The target is chorismate mutase from Alphaproteobacteria.

Target sequence: MGARRKTCKDMNDVRDAIDALDREIVTLLADRLHFIGEAARIKNSRDAVRDEARIEDVIAKIRAAATATGMNPDFIEPLYRDLVERSIAHEFALFDRRHADKGSR

Starting binder sequence: GLSEAEELRRYARRQGYAYSDEVEEEARAMLRRLGISEEAIEQGFASIERSAQRAFRRYGPEAYIKNLDRQLRALREEARRRLRQ

Backbone model:
Amino acid sequence: MGARRKTCKDMNDVRDAIDALDREIVTLLADRLHFIGEAARIKNSRDAVRDEARIEDVIAKIRAAATATGMNPDFIEPLYRDLVERSIAHEFALFDRRHADKGSR
Amino acid sequence: GLSEAEELRRYARRQGYAYSDEVEEEARAMLRRLGISEEAIEQGFASIERSAQRAFRRYGPEAYIKNLDRQLRALREEARRRLRQ
């Protein structure tokens, strides 16, 4: 990761680097979303989907990763909190779809 | 302010959070070994303090302690993980 922090000679280099990173970021986010789906499949009750202690644990880990890579943790936290909230909403939707049966609700 | 932060840290130590200074020293040392600049290291610890103070203002002194502990442990663990790579 650190080796990618090259000095750019012009704005074309900057844009090319950011575009390449954005493609990798989306791939990783899609992979992350797959595992949100696995959580929805494994959990036995709707109440297990949202876990406030886990949310704060995730945020602490992301803030730590920010510091360990030279990023301001205050930059990443609100972005990652939104990601986590969207992931929880997605997990609820998958959980409900998986457990929907005729006339059961 | 810094005076408020010092008081909250003293309260935390009295409540049994005594090892936090050692965790901070270890994390700083590991971040230096990873090549993180002193500016970024200080930014990281200042941000931890800001986050803990927000927890205090919203939920009180036990939330401060919990938030601070959670973040310091996470930072140490992350630095350790990166040094093993």

All structures and binding outcomes here come from a model, and experiments could show something different.

## Mutant 1: R80E

With R80E in the binder's fourth helix, predicted binding is about the same as for the starting design. Neither Arg80 nor Glu80 makes a steady contact with the target, which probably explains why a full charge reversal matters so little. The starting design remains the running best.

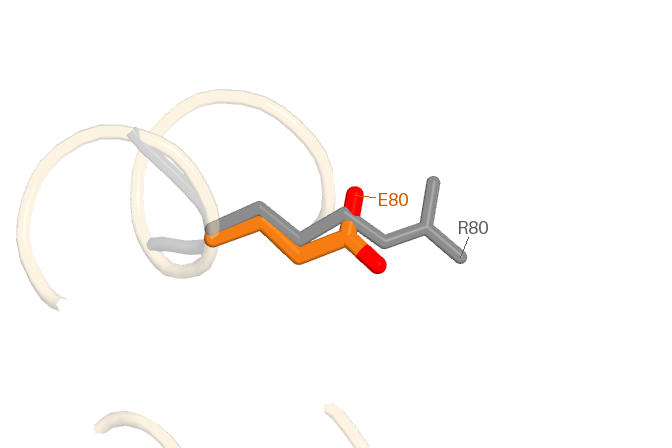
R80E, with no target residue near enough to draw; close-ups show the old side chain in gray, the new one in orange and any target residues in blue. Only one of the repeated predictions is pictured each time, with dashes for its possible hydrogen bonds; the text follows the consensus of the predictions, so the two can differ.

## Mutant 2: S20L

S20L, in the binder's second helix, leaves predicted binding essentially unchanged. The small polar serine and the larger, nonpolar leucine both stay clear of the target. Elsewhere, the salt bridge from binder Arg54 to target Glu77 disappears at no evident cost, suggesting that it is dispensable. The substitution is not kept.

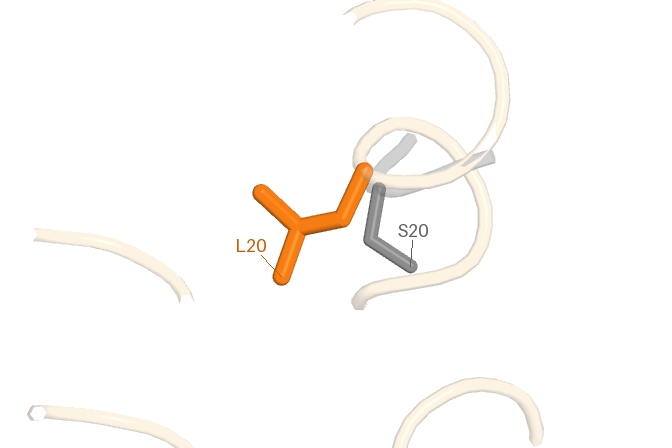
S20L, with no target residue close enough to show.

## Mutant 3: I36E, R70K, L75S

The mutant combining I36E, R70K and L75S is predicted to bind far worse. In the running best, the binder's loop residue Ile36 packs against target Ala68 and Thr69. On the binder's fourth helix, Arg70 lies against target Glu56 and Ala60, and Leu75 against target Ala64 and Thr67.

The model cannot place the mutant on the target with confidence, so its contacts are unknown. Lysine preserves the positive charge at position 70, whereas glutamate and serine put polar groups where nonpolar side chains covered the target. Lost hydrophobic packing is a plausible cause, but the blame cannot be assigned to any one substitution. All three are dropped.

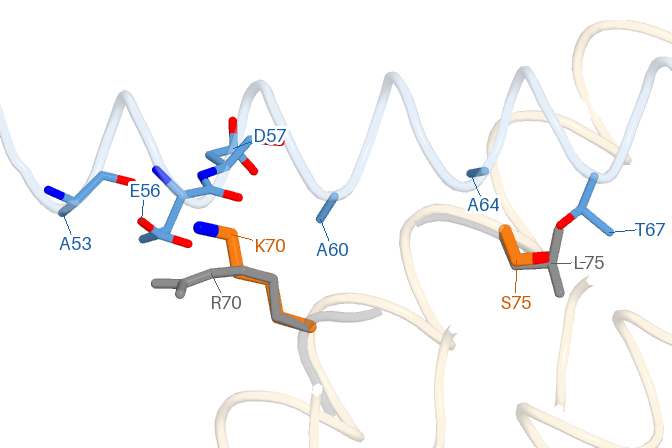
R70K and L75S, with the mutant laid onto the earlier design's pose beside target Ala53, Glu56, Asp57, Ala60, Ala64 and Thr67.

## Mutant 4: E38D

E38D makes no appreciable difference to predicted binding. It shortens an acidic side chain in the binder's third helix while keeping its charge, and neither version has a lasting contact with the target. The running best stays as it is.

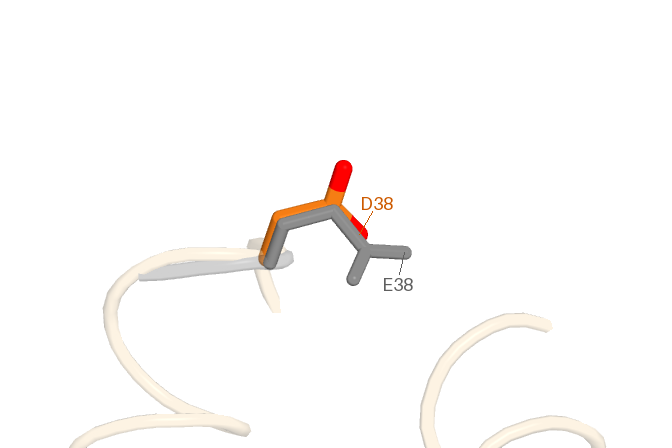
E38D, with no target residue within drawing range.

## Mutant 5: A40G, L75D, E78K

Together, A40G, L75D and E78K give a design that is predicted to bind far worse. Beforehand, binder Ala40 in the third helix grazes target Thr67 and Gly70, Leu75 rests on target Ala64 and Thr67, and Glu78 rests on target Ala64 and Ala65. Afterwards, no reliable bound arrangement emerges.

Aspartate at position 75 would bring a charge onto a largely nonpolar patch, glycine tends to loosen a helix, and lysine reverses the charge at position 78. Any of these could contribute. Mutant 3 also replaces Leu75 with a polar residue, which makes that position a suspect, though neither mutant isolates it. None of these substitutions is carried forward.

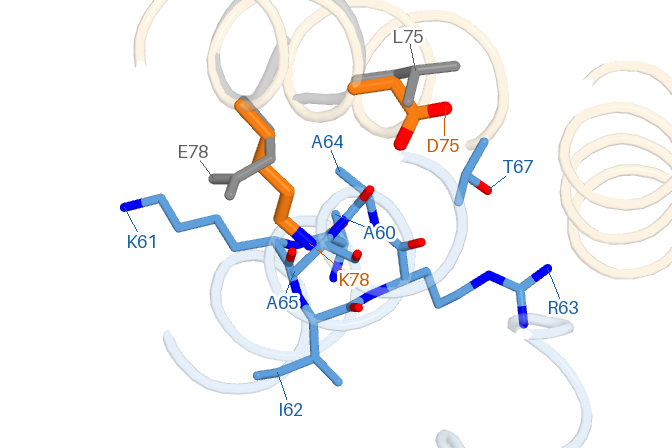
E78K and L75D, with the mutant superimposed on the earlier design's pose near target Ala60, Lys61, Ile62, Arg63, Ala64, Ala65 and Thr67.

## Mutant 6: I48T

The I48T mutant is predicted to bind better. Position 48, in the binder's third helix, only brushes target Arg63, whether it holds isoleucine or threonine. The change in contacts comes next door, where binder Ser47, already hydrogen-bonded to target Arg63, gains a hydrogen bond to target Asp74.

Threonine keeps isoleucine's branched shape but is smaller and more polar. It may let the helix settle so that Ser47 reaches the aspartate, in which case the benefit is indirect. This mutant becomes the running best.

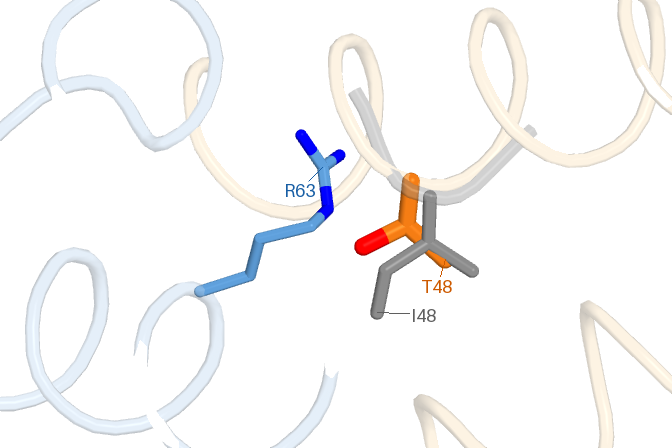
I48T beside target Arg63.

## Mutant 7: R82Q

With R82Q, near the end of the binder's fourth helix, the design is predicted to bind worse. Arg82 lightly touches target Ala65, Ala68 and Thr69. Gln82 keeps the light contact with Ala68 and Thr69, and brushes target Met1 in place of Ala65.

Such faint contacts do not clearly explain the loss. Arginine's length or charge may help at this edge of the interface, and Arg82 is retained.

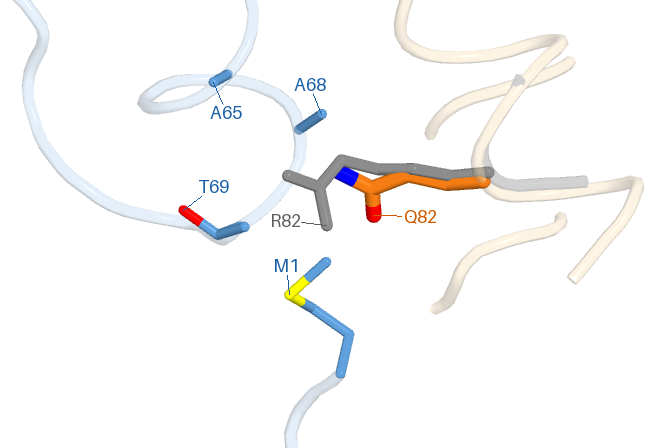
R82Q with target Met1, Ala65, Ala68 and Thr69.

## Mutant 8: S20L, L31I, E38D

Combining S20L, L31I and E38D yields a mutant that is predicted to bind better. Positions 20 and 38 still make no steady contact with the target. In the binder's second helix, Leu31 packs against target Thr67 and Ala68, while Ile31 packs against Ala68 alone.

Isoleucine keeps the site hydrophobic but branches closer to the backbone, which might improve the fit, although the contacts show no obvious gain. S20L and E38D were each neutral in the starting design, so L31I is a tempting explanation. It is not tested alone, however, and the benefit could depend on the combination. All three substitutions join I48T in the running best.

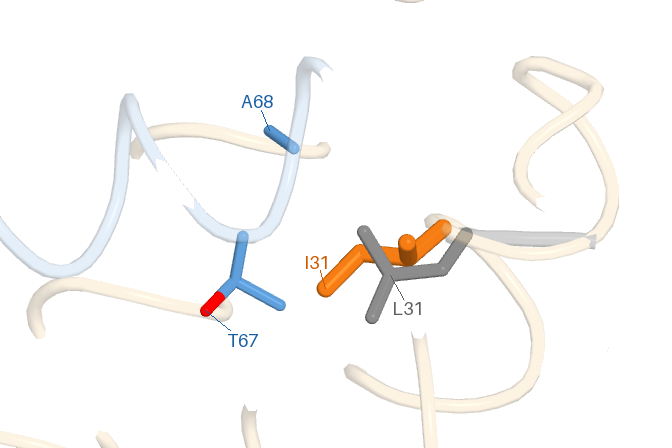
L31I next to target Thr67 and Ala68.

## Mutant 9: R80E

R80E, now made on the updated running best, again leaves predicted binding about level. Binder position 80 remains out of steady contact with the target with either charge, consistent with a site that has little role in recognition. Arg80 stays.

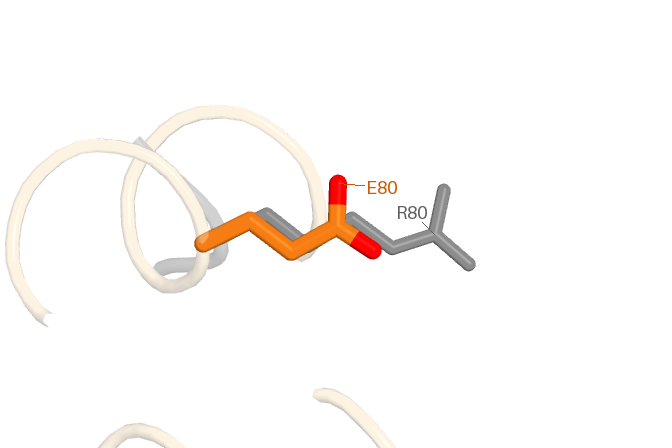
R80E on the updated design, with no target residue near enough to appear.

## Mutant 10: A18G

The A18G mutant is predicted to bind about as well as the running best. Removing this methyl group from the binder's second helix costs no contact, since neither alanine nor glycine engages the target. Glycine is generally less favorable in helices, but no penalty is apparent here. The substitution is not adopted.

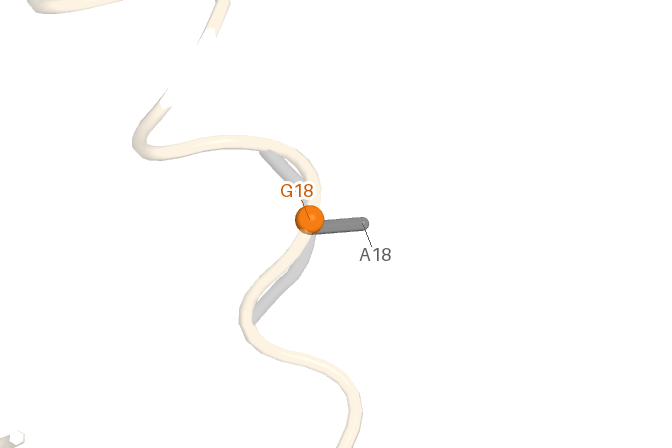
A18G, with no target residue close enough to draw.

## Mutant 11: Q43H

Q43H, in the binder's third helix, is predicted to make the design bind worse. Gln43 packs against Asn72 in a loop of the target, whereas His43 holds no steady contact. A rigid imidazole ring may be harder to accommodate beside this loop than a flexible glutamine. The running best keeps Gln43.

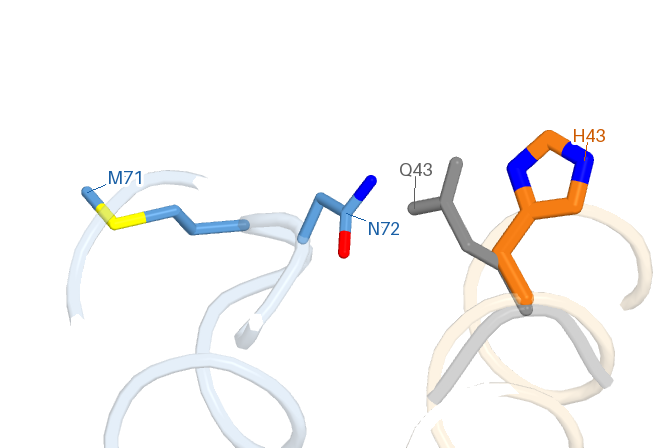
Q43H near target Met71 and Asn72.

## Mutant 12: Q43A

With Q43A, predicted binding holds roughly steady. Binder Ala43 only just reaches target Asn72, so most of the glutamine's packing can go without a clear penalty. This suggests that histidine's problem is its own shape or chemistry, more than the missing glutamine contact. Alanine offers no gain, and Gln43 remains.

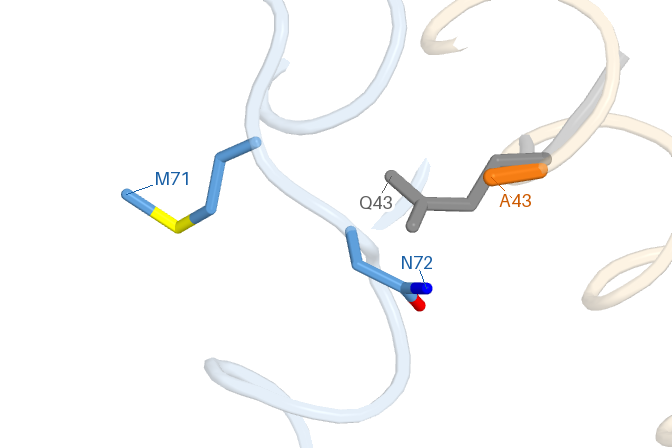
Q43A near target Met71 and Asn72.

## Mutant 13: R70I

R70I has little effect on predicted binding. Binder Arg70 packs against target Glu56 and Ala60, while the shorter, uncharged Ile70 merely skims Ala60. Despite the nearby glutamate, the arginine has no salt bridge to lose, and its packing appears to add little. The running best is unchanged.

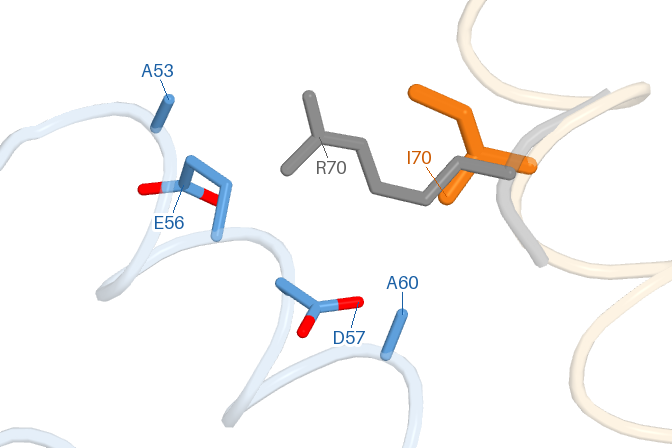
R70I with target Ala53, Glu56, Asp57 and Ala60.

## Mutant 14: A40T

The design carrying A40T is predicted to bind worse. In the running best, binder Ala40 makes only glancing contact with Gly70 in the target's loop, and Thr40 packs against it more fully.

Closer contact need not be favorable. Glycine has no side chain, so the branched threonine meets the loop's backbone and may crowd it. Threonine is also a poorer helix former than alanine. Ala40 is kept.

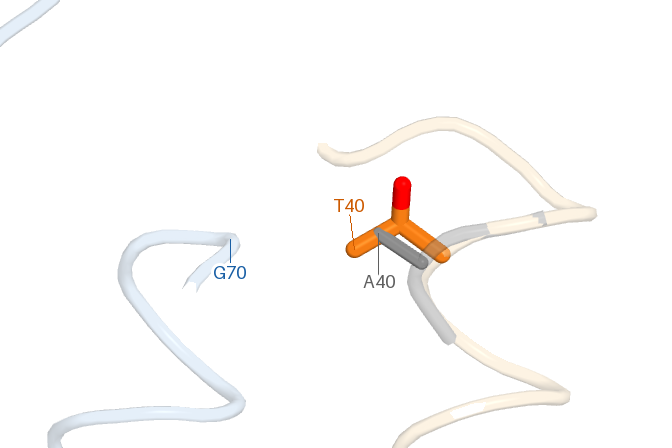
A40T against target Gly70.

## Mutant 15: G44H

After G44H, the design is predicted to bind far worse. Gly44, in the binder's third helix, lies just within reach of target Thr67 and Pro73. His44 packs against both and against target Asn72, and the surrounding interface rearranges.

Binder Ile31 gains packing on target Thr67, and binder Leu34 on target Ala68. Meanwhile, binder Ile36, Gln43 and Ser47 lose their packing on target Gly70, Asn72 and Pro73, respectively. The ring probably acts as a wedge where glycine lets the helix approach the target's loop closely. Gly44 stays in the running best.

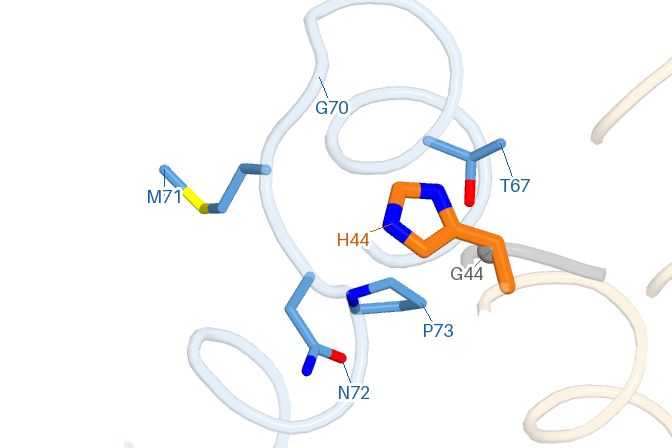
G44H among target Thr67, Gly70, Met71, Asn72 and Pro73.

## Mutant 16: Q71E

With Q71E in the fourth helix, the design is predicted to bind better. Binder Gln71 forms a hydrogen bond with target Arg63, while Glu71 packs against that arginine and forms a salt bridge with it.

Glutamate has nearly the same shape as glutamine, so it can add a complementary charge without needing more room. It may also offset repulsion between target Arg63 and the nearby binder Arg54. The substitution is kept.

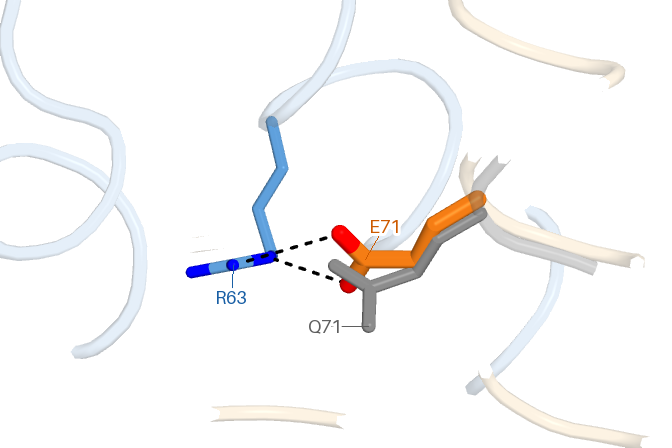
Q71E beside target Arg63.

## What the target wants from a binder

The best design overall is mutant 16, which carries S20L, L31I, E38D, I48T and Q71E. It is predicted to bind far better than the starting design, and its interface is modelled with confidence.

Final binder sequence: GLSEAEELRRYARRQGYAYLDEVEEEARAMIRRLGISDEAIEQGFASTERSAQRAFRRYGPEAYIKNLDRELRALREEARRRLRQ

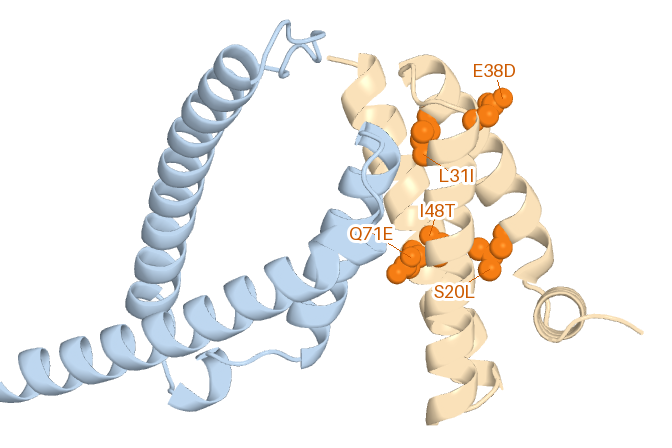
The final complex, with the target in pale blue, the binder in pale orange and the side chains that differ from the start as orange spheres.

The predictions favor nonpolar cover for the target's alanine-rich helix. Binder Ala74 sits on target Ala60, Leu75 on Ala64 and Thr67, Phe45 on Thr67, Ile31 on Ala68, and Ile36 on Ala68, Thr69 and Gly70. Binder Glu78 adds packing on target Ala64 and Ala65. Polar replacements at binder positions 36 and 75 look risky, though the evidence comes only from combined substitutions.

Around target Arg63 and Asp74, the predictions favor matched polar partners. These are an acidic residue at binder position 71 for Arg63, an arginine at 50 for Asp74, and Ser47 hydrogen-bonding to both, with threonine preferred over isoleucine at 48.

Facing the target's loop from Gly70 to Asn72, the predictions favor small side chains, with alanine at binder position 40 and glycine at 44. Position 43 accepts glutamine or alanine. Binder position 70 tolerates isoleucine, and the substitutions tried singly at 18, 20, 38 and 80 matter little. The changes to avoid are added bulk at 40 or 44, histidine at 43 and glutamine in place of Arg82.